# Tuning a minibinder against the flagellar chaperone FliS

The binder covered a mostly helical surface of FliS, a flagellar secretion chaperone from Gammaproteobacteria, where aliphatic and aromatic side chains lie among charged ones beside a short loop. All structures and outcomes described here were computed, not measured.

Target sequence: MNGLQAYQRVNTQTSITDADPHKLIQLLYNGALERINMAKARMQANDIEGKGRLITKAIEIIGGLRSFLDFEKGGDLAERLESLYDYMERTLFEANVKNDPEKLDEVANLLRSVKEGWDGIRDEATQQPNQSAG

Starting binder, 87 residues: SDDDDDEKKELKRLIKIARAHLKFFKVVDKELYKEFEKAFKKAKGVDGVRKFIKKAGDIIFATVSSDKEASKKLAKFLRKWNLDDNR

Each variant was built on and compared with the working design, the best up to that point. Mutations always refer to the binder.

## 1. A70W

A70, in binder helix 4, lay against target F68. The binder with A70W was predicted to match the working design. The tryptophan also reached target P21 and L24, but binder L74 and L78 lost contacts, perhaps cancelling the gain.

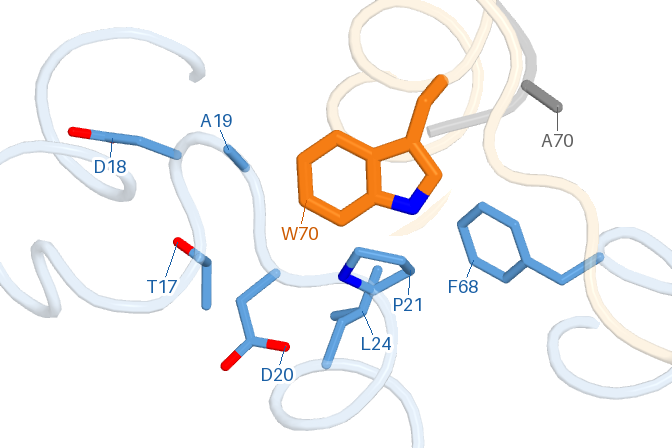
A70W near target P21, L24 and F68, with the old side chain gray, the new one orange and target residues blue. Throughout, dashed lines are the polar contacts of just the one model drawn; the text goes by what most predictions agree on, which may be fewer bonds.

## 2. A20Q/L32I/F77Y

A20 in helix 1 touched target G120, L32 in helix 2 touched target L77, and F77 in helix 4 rested on target L28, E60 and I61. Introducing these mutations brought a large decline in predicted binding. Q20 moved to target E116, I32 kept its partner, and Y77 shifted to target G64 and F68. The added hydroxyl may have suited the nonpolar site poorly, although no mutation was tested alone.

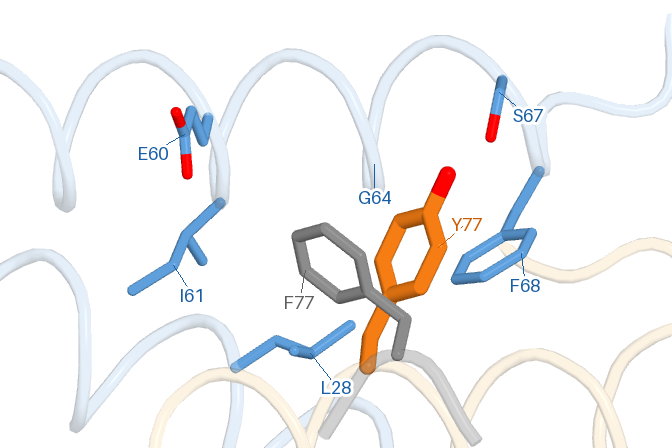
F77Y with target L28, E60, I61, G64 and F68.

## 3. S71A

S71, in helix 4, only grazed target L24 and F68. The predicted binding outlook for S71A was likely positive. Alanine settled against target F68, plausibly because it favors a helix and brings no hydroxyl to a nonpolar surface. S71A entered the working design.

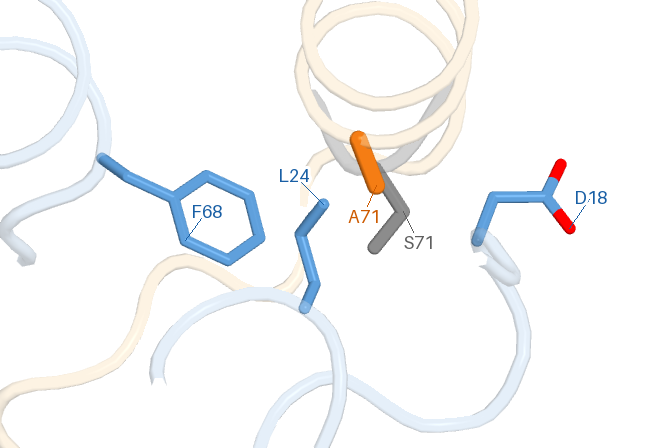
S71A with target D18, L24 and F68.

## 4. L32P/A71H/K72R

L32 touched target L77, while A71 and K72 in helix 4 met target F68 and D18, respectively. Predicted affinity decreased after these mutations. H71 added target P21 and R72 formed a salt bridge with target D18, but P32 had no lasting contact. Proline may have disturbed helix 2, though its effect was not isolated.

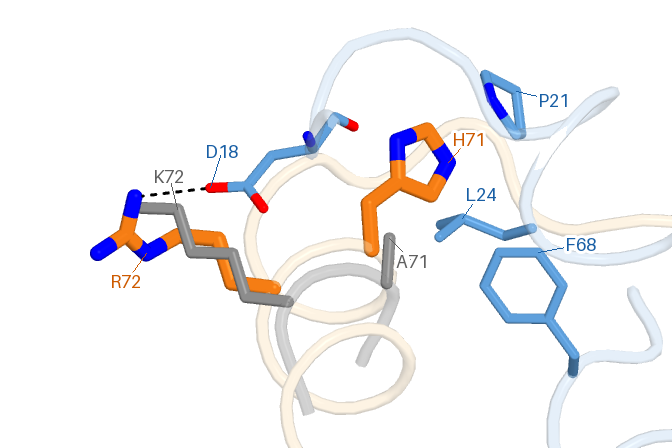
A71H/K72R with target D18, P21, L24 and F68.

## 5. A20G/A71K/D85E

A20 lay on target G117 and G120, A71 on target F68, and D85 in the tail skimmed target R35. This variant was predicted to bind about as well as the working design. G20 made only faint contact, K71 turned to target P21, and E85 paired with target K23. The salt bridge may have offset lost packing around target F68.

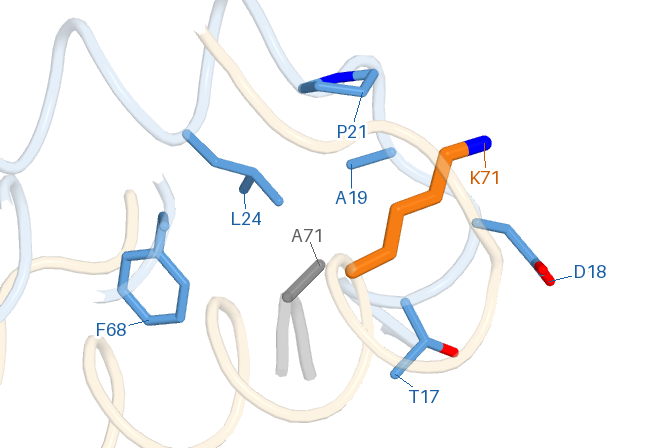
A71K with target P21, L24 and F68.

## 6. F25W/V27L/D85E

In helix 1, F25 brushed target L77 and V27 sat on target S113 and V114, while D85 lay loosely by target R35. These changes produced a steep fall in predicted binding. No reliable placement of the binder emerged. Because D85E had been tolerated in variant 5, crowding by the larger helix 1 residues seemed the likelier cause.

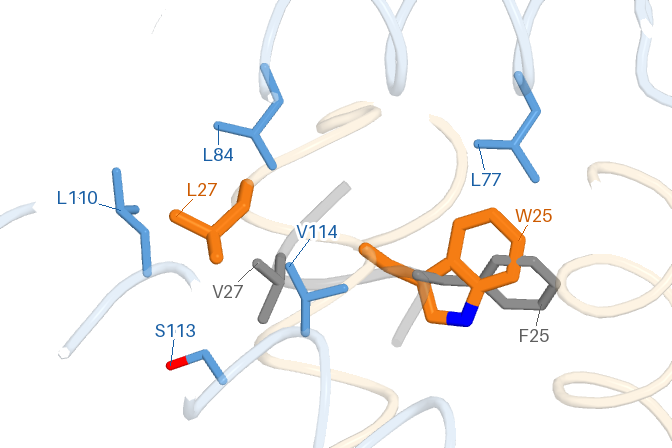
F25W/V27L with target L77, L110, S113 and V114.

## 7. F61Y/W81H/D85P

F61 in helix 3 contacted target H22, W118 and I121; W81 in helix 4 covered target R35, K57 and I61; D85 grazed target R35. The computed outlook for binding was likely neutral. Y61 kept the same partners, suggesting that either aromatic ring fitted. H81 met target E60, and P85 met target L27.

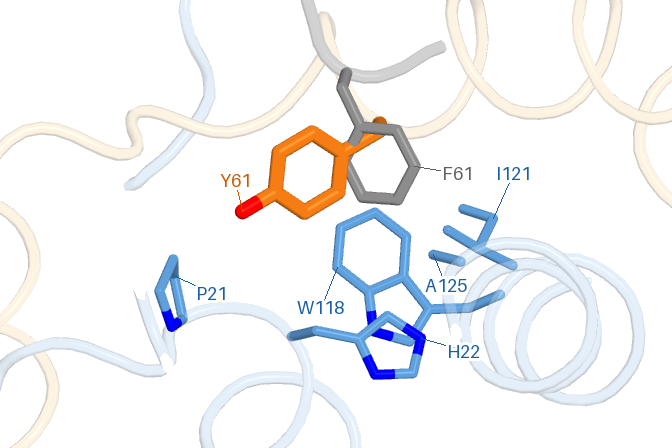
F61Y with target H22, W118 and I121.

## 8. S65K

S65, in the loop between helices 3 and 4, lay against target F68 and shared a backbone hydrogen bond with it. With S65K, predicted affinity dropped sharply. The modelled complex was too uncertain to assign contacts. In this setting, the loop may not have accommodated a long side chain.

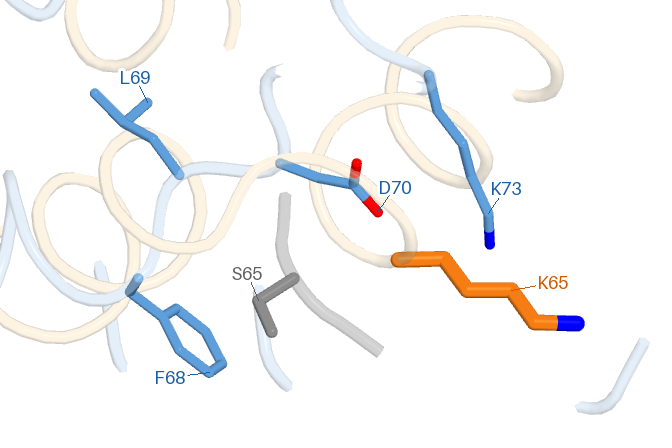
S65K laid onto the earlier design's pose, with target F68, L69, D70 and K73.

## 9. F25V/V27Q/I53R

F25 skimmed target L77, V27 rested on target S113 and V114, and I53 in helix 3 had no regular target partner. The variant was predicted to underperform the working design by a wide margin. Its position on the target was unresolved. Losing an aromatic ring and making two nonpolar positions polar could have damaged the interface or the binder's fold.

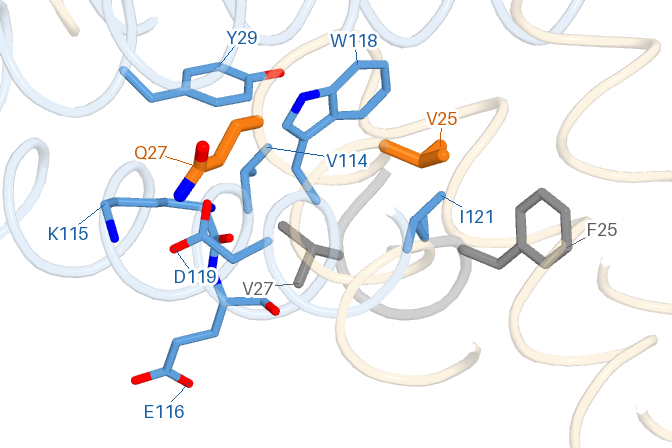
F25V/V27Q laid onto the earlier design's pose, with target V114, E116 and W118.

## 10. K68V

K68, at the start of helix 4, made no persistent target contact. Introducing K68V gave a large loss of predicted binding. Valine just reached target V10, while binder V64 and S65 came off target F68. A β-branched residue, which favors helices less, may have unsettled the neighboring loop.

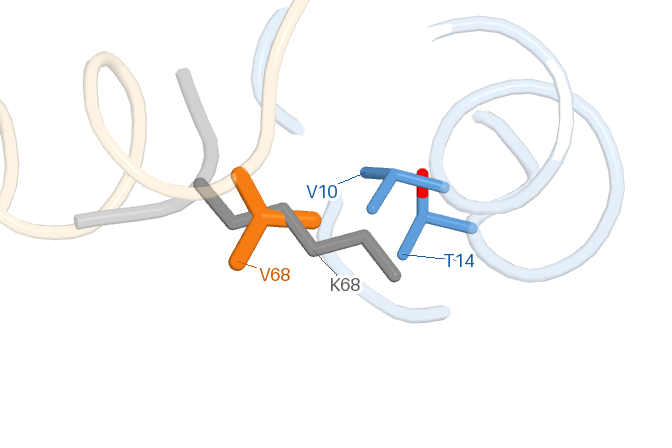
K68V with target V10 and T14.

## 11. S65L

S65 held target F68 through packing and a backbone hydrogen bond. The predicted outlook for S65L was strongly negative. Leucine went to target P21 and I25 instead, and binder A62 lost its backbone bond to target G74. The new hydrophobic contacts apparently pulled the loop out of register.

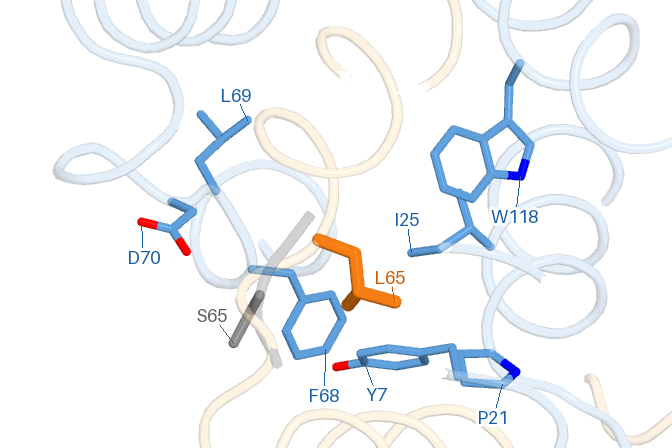
S65L with target P21, I25 and F68.

## 12. I59V/A62G/L83F

In helix 3, I59 grazed target L77, and A62 touched target K73 and bonded to the backbone of target G74. L83 in the tail had no stable partner. Predicted affinity was maintained. V59 and F83 remained peripheral, and G62 kept the hydrogen bond, which needs no side chain.

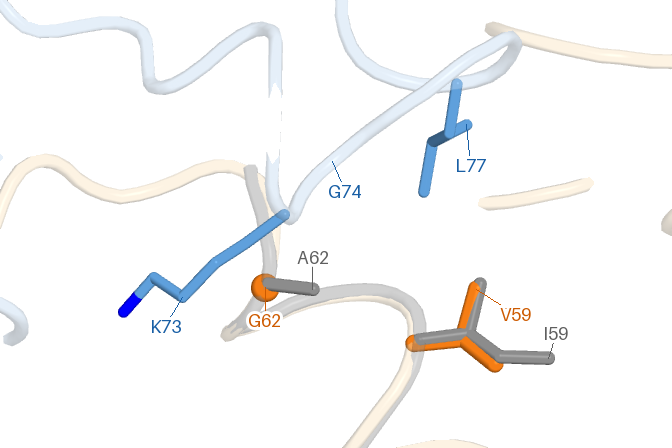
I59V/A62G with target K73, G74 and L77.

## 13. D67E

D67, just before helix 4, lightly touched target F68. The binder with D67E was predicted to underperform the working design. Glutamate found no lasting partner, and binder L74 left target G64. The shorter aspartate may have capped the helix better.

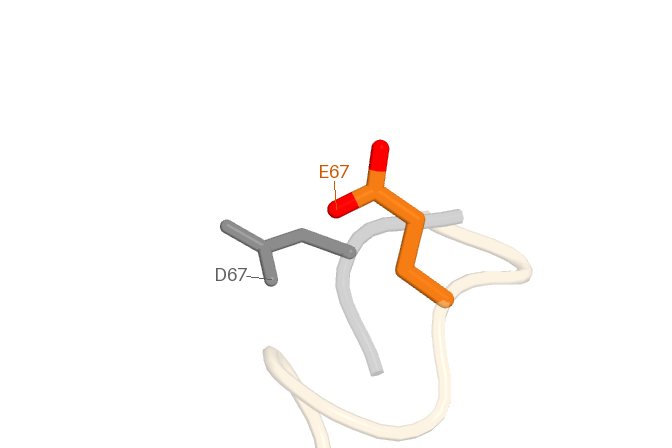
D67E, with no target residue close enough to be drawn.

## 14. W81E

W81 spread across target R35, K57 and I61. Introducing W81E caused no real shift in predicted binding. Glutamate formed a salt bridge with target K57 but also approached the like charge of target E60, so gains and losses probably balanced.

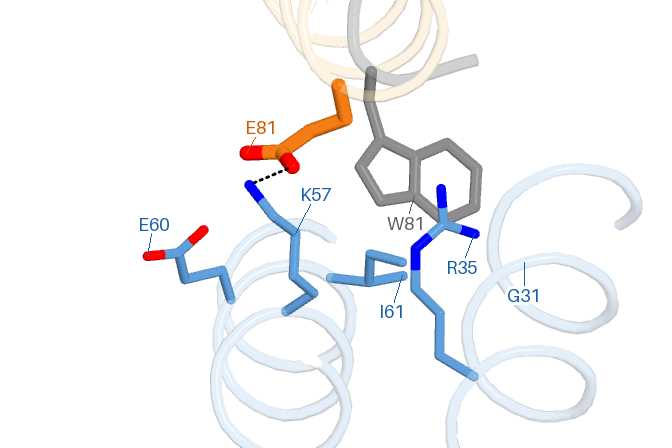
W81E with target R35, K57, E60 and I61.

## 15. R79S

R79, in helix 4, leaned on target I16. The computed outlook for R79S was markedly negative. Serine made no consistent contact, and binder L78 lost target L27. Arginine's long chain may have both supplied packing and steadied the helix.

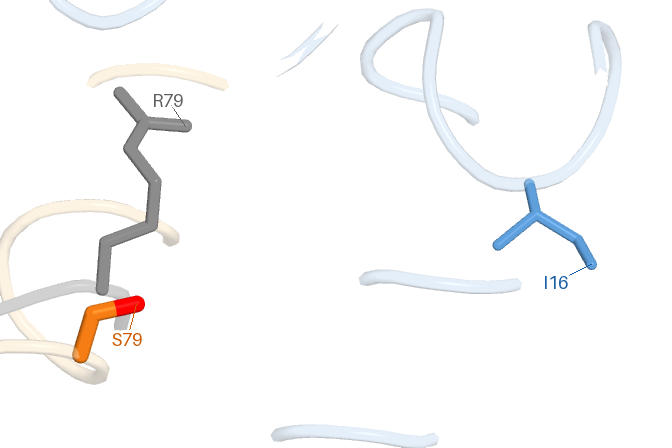
R79S with target I16.

## 16. S65K/L74I/W81H

S65 bonded to target F68; L74 in helix 4 contacted target L24, L28, G64 and F68; W81 covered target R35, K57 and I61. Predicted affinity increased with this combination. K65 kept the backbone bond and lay along target F68, L69 and D70. I74 retained target L24 and F68, and H81 met target E60.

S65K alone had been strongly unfavorable, so its partners may have repositioned helix 4 enough to admit lysine. No single mutation could be credited, and all three joined the working design.

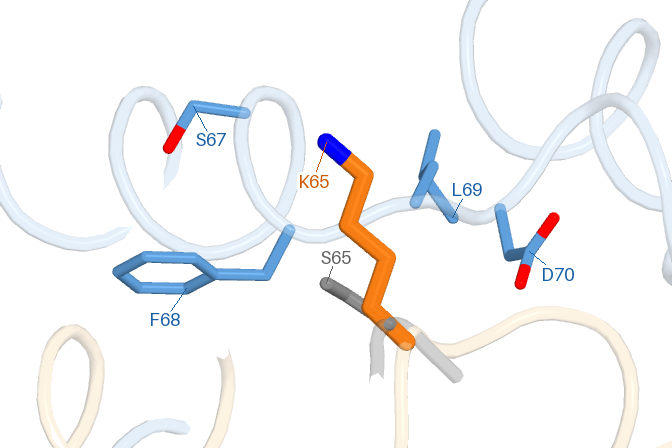
S65K with target S67, F68, L69 and D70.

## 17. K73R

Binder K73, in helix 4, was in faint contact with target F68. The binder with K73R was predicted to equal the working design. Arginine lay more fully on that ring, but binder R13 lost its salt bridge with target D123, possibly erasing any benefit.

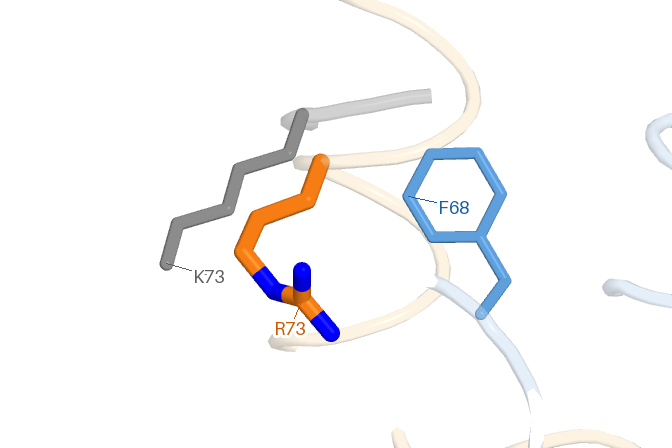
K73R with target F68.

## 18. F24W/G57A/L83M

F24 in helix 1 nestled among target L77, L81, V114 and G117. G57 in helix 3 grazed target I121, and L83 now touched target G31 and I61. These mutations left predicted binding essentially unchanged. W24 lost target L81, A57 gained closer contact with target I121, and M83 added target R35. The added bulk seemed merely to redistribute packing.

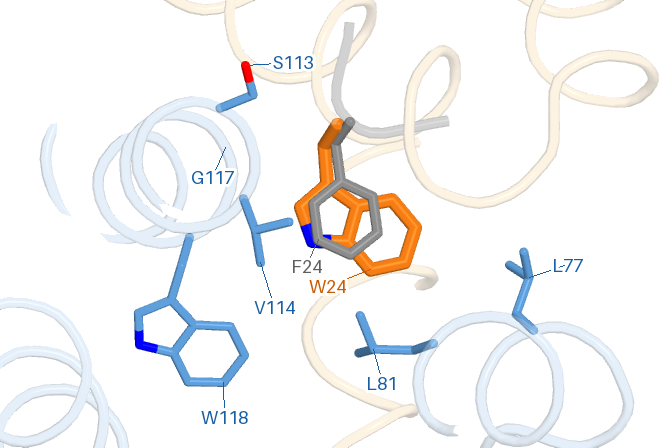
F24W with target L77, L81, V114 and G117.

## The final design

The best design was variant 16, carrying S65K/S71A/L74I/W81H. It had a confidently modelled interface and was predicted to bind far better than the starting binder.

Final sequence: SDDDDDEKKELKRLIKIARAHLKFFKVVDKELYKEFEKAFKKAKGVDGVRKFIKKAGDIIFATVKSDKEAAKKIAKFLRKHNLDDNR

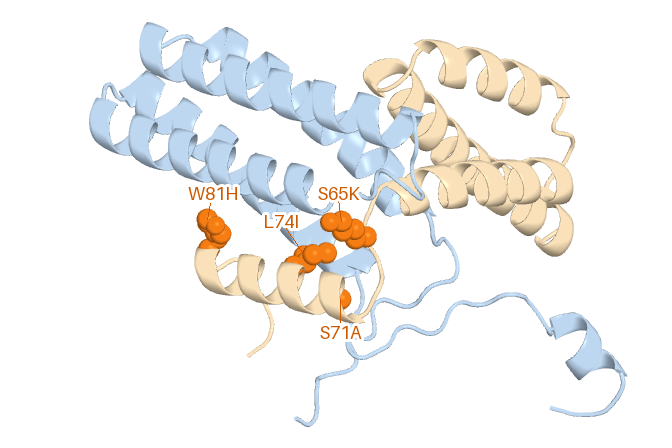
The final complex, with the target pale blue, the binder pale orange and side chains that differ from the start as orange spheres.

## What FliS wants from a binder

The predictions favored nonpolar side chains on two patches. Binder F24, V27, V28, I60 and F61 covered the region around target L77, L81, V114, W118 and I121, while binder I74, F77 and L78 covered target L24, L28, I61 and F68. Between them, binder residues 62, 63 and 65 made backbone hydrogen bonds to target G74, D70 and F68.

On the binder, the models favored alanine over serine at 71, aspartate at 67, lysine at 68 and arginine at 79. Position 65 suited serine, or lysine when accompanied by I74 and H81. Position 81 accepted varied chemistry, and alternative aromatics at 24 and 61 were tolerated within combinations.

The predictions argued against lengthening residue 65 on its own, placing valine at 68 or shortening residue 79 to serine. Less certainly, they disfavored changing 25 and 27 together, proline at 32 and tyrosine at 77. Extra contacts alone did not improve predicted binding, and preserving the loop's backbone pairing appeared to matter more.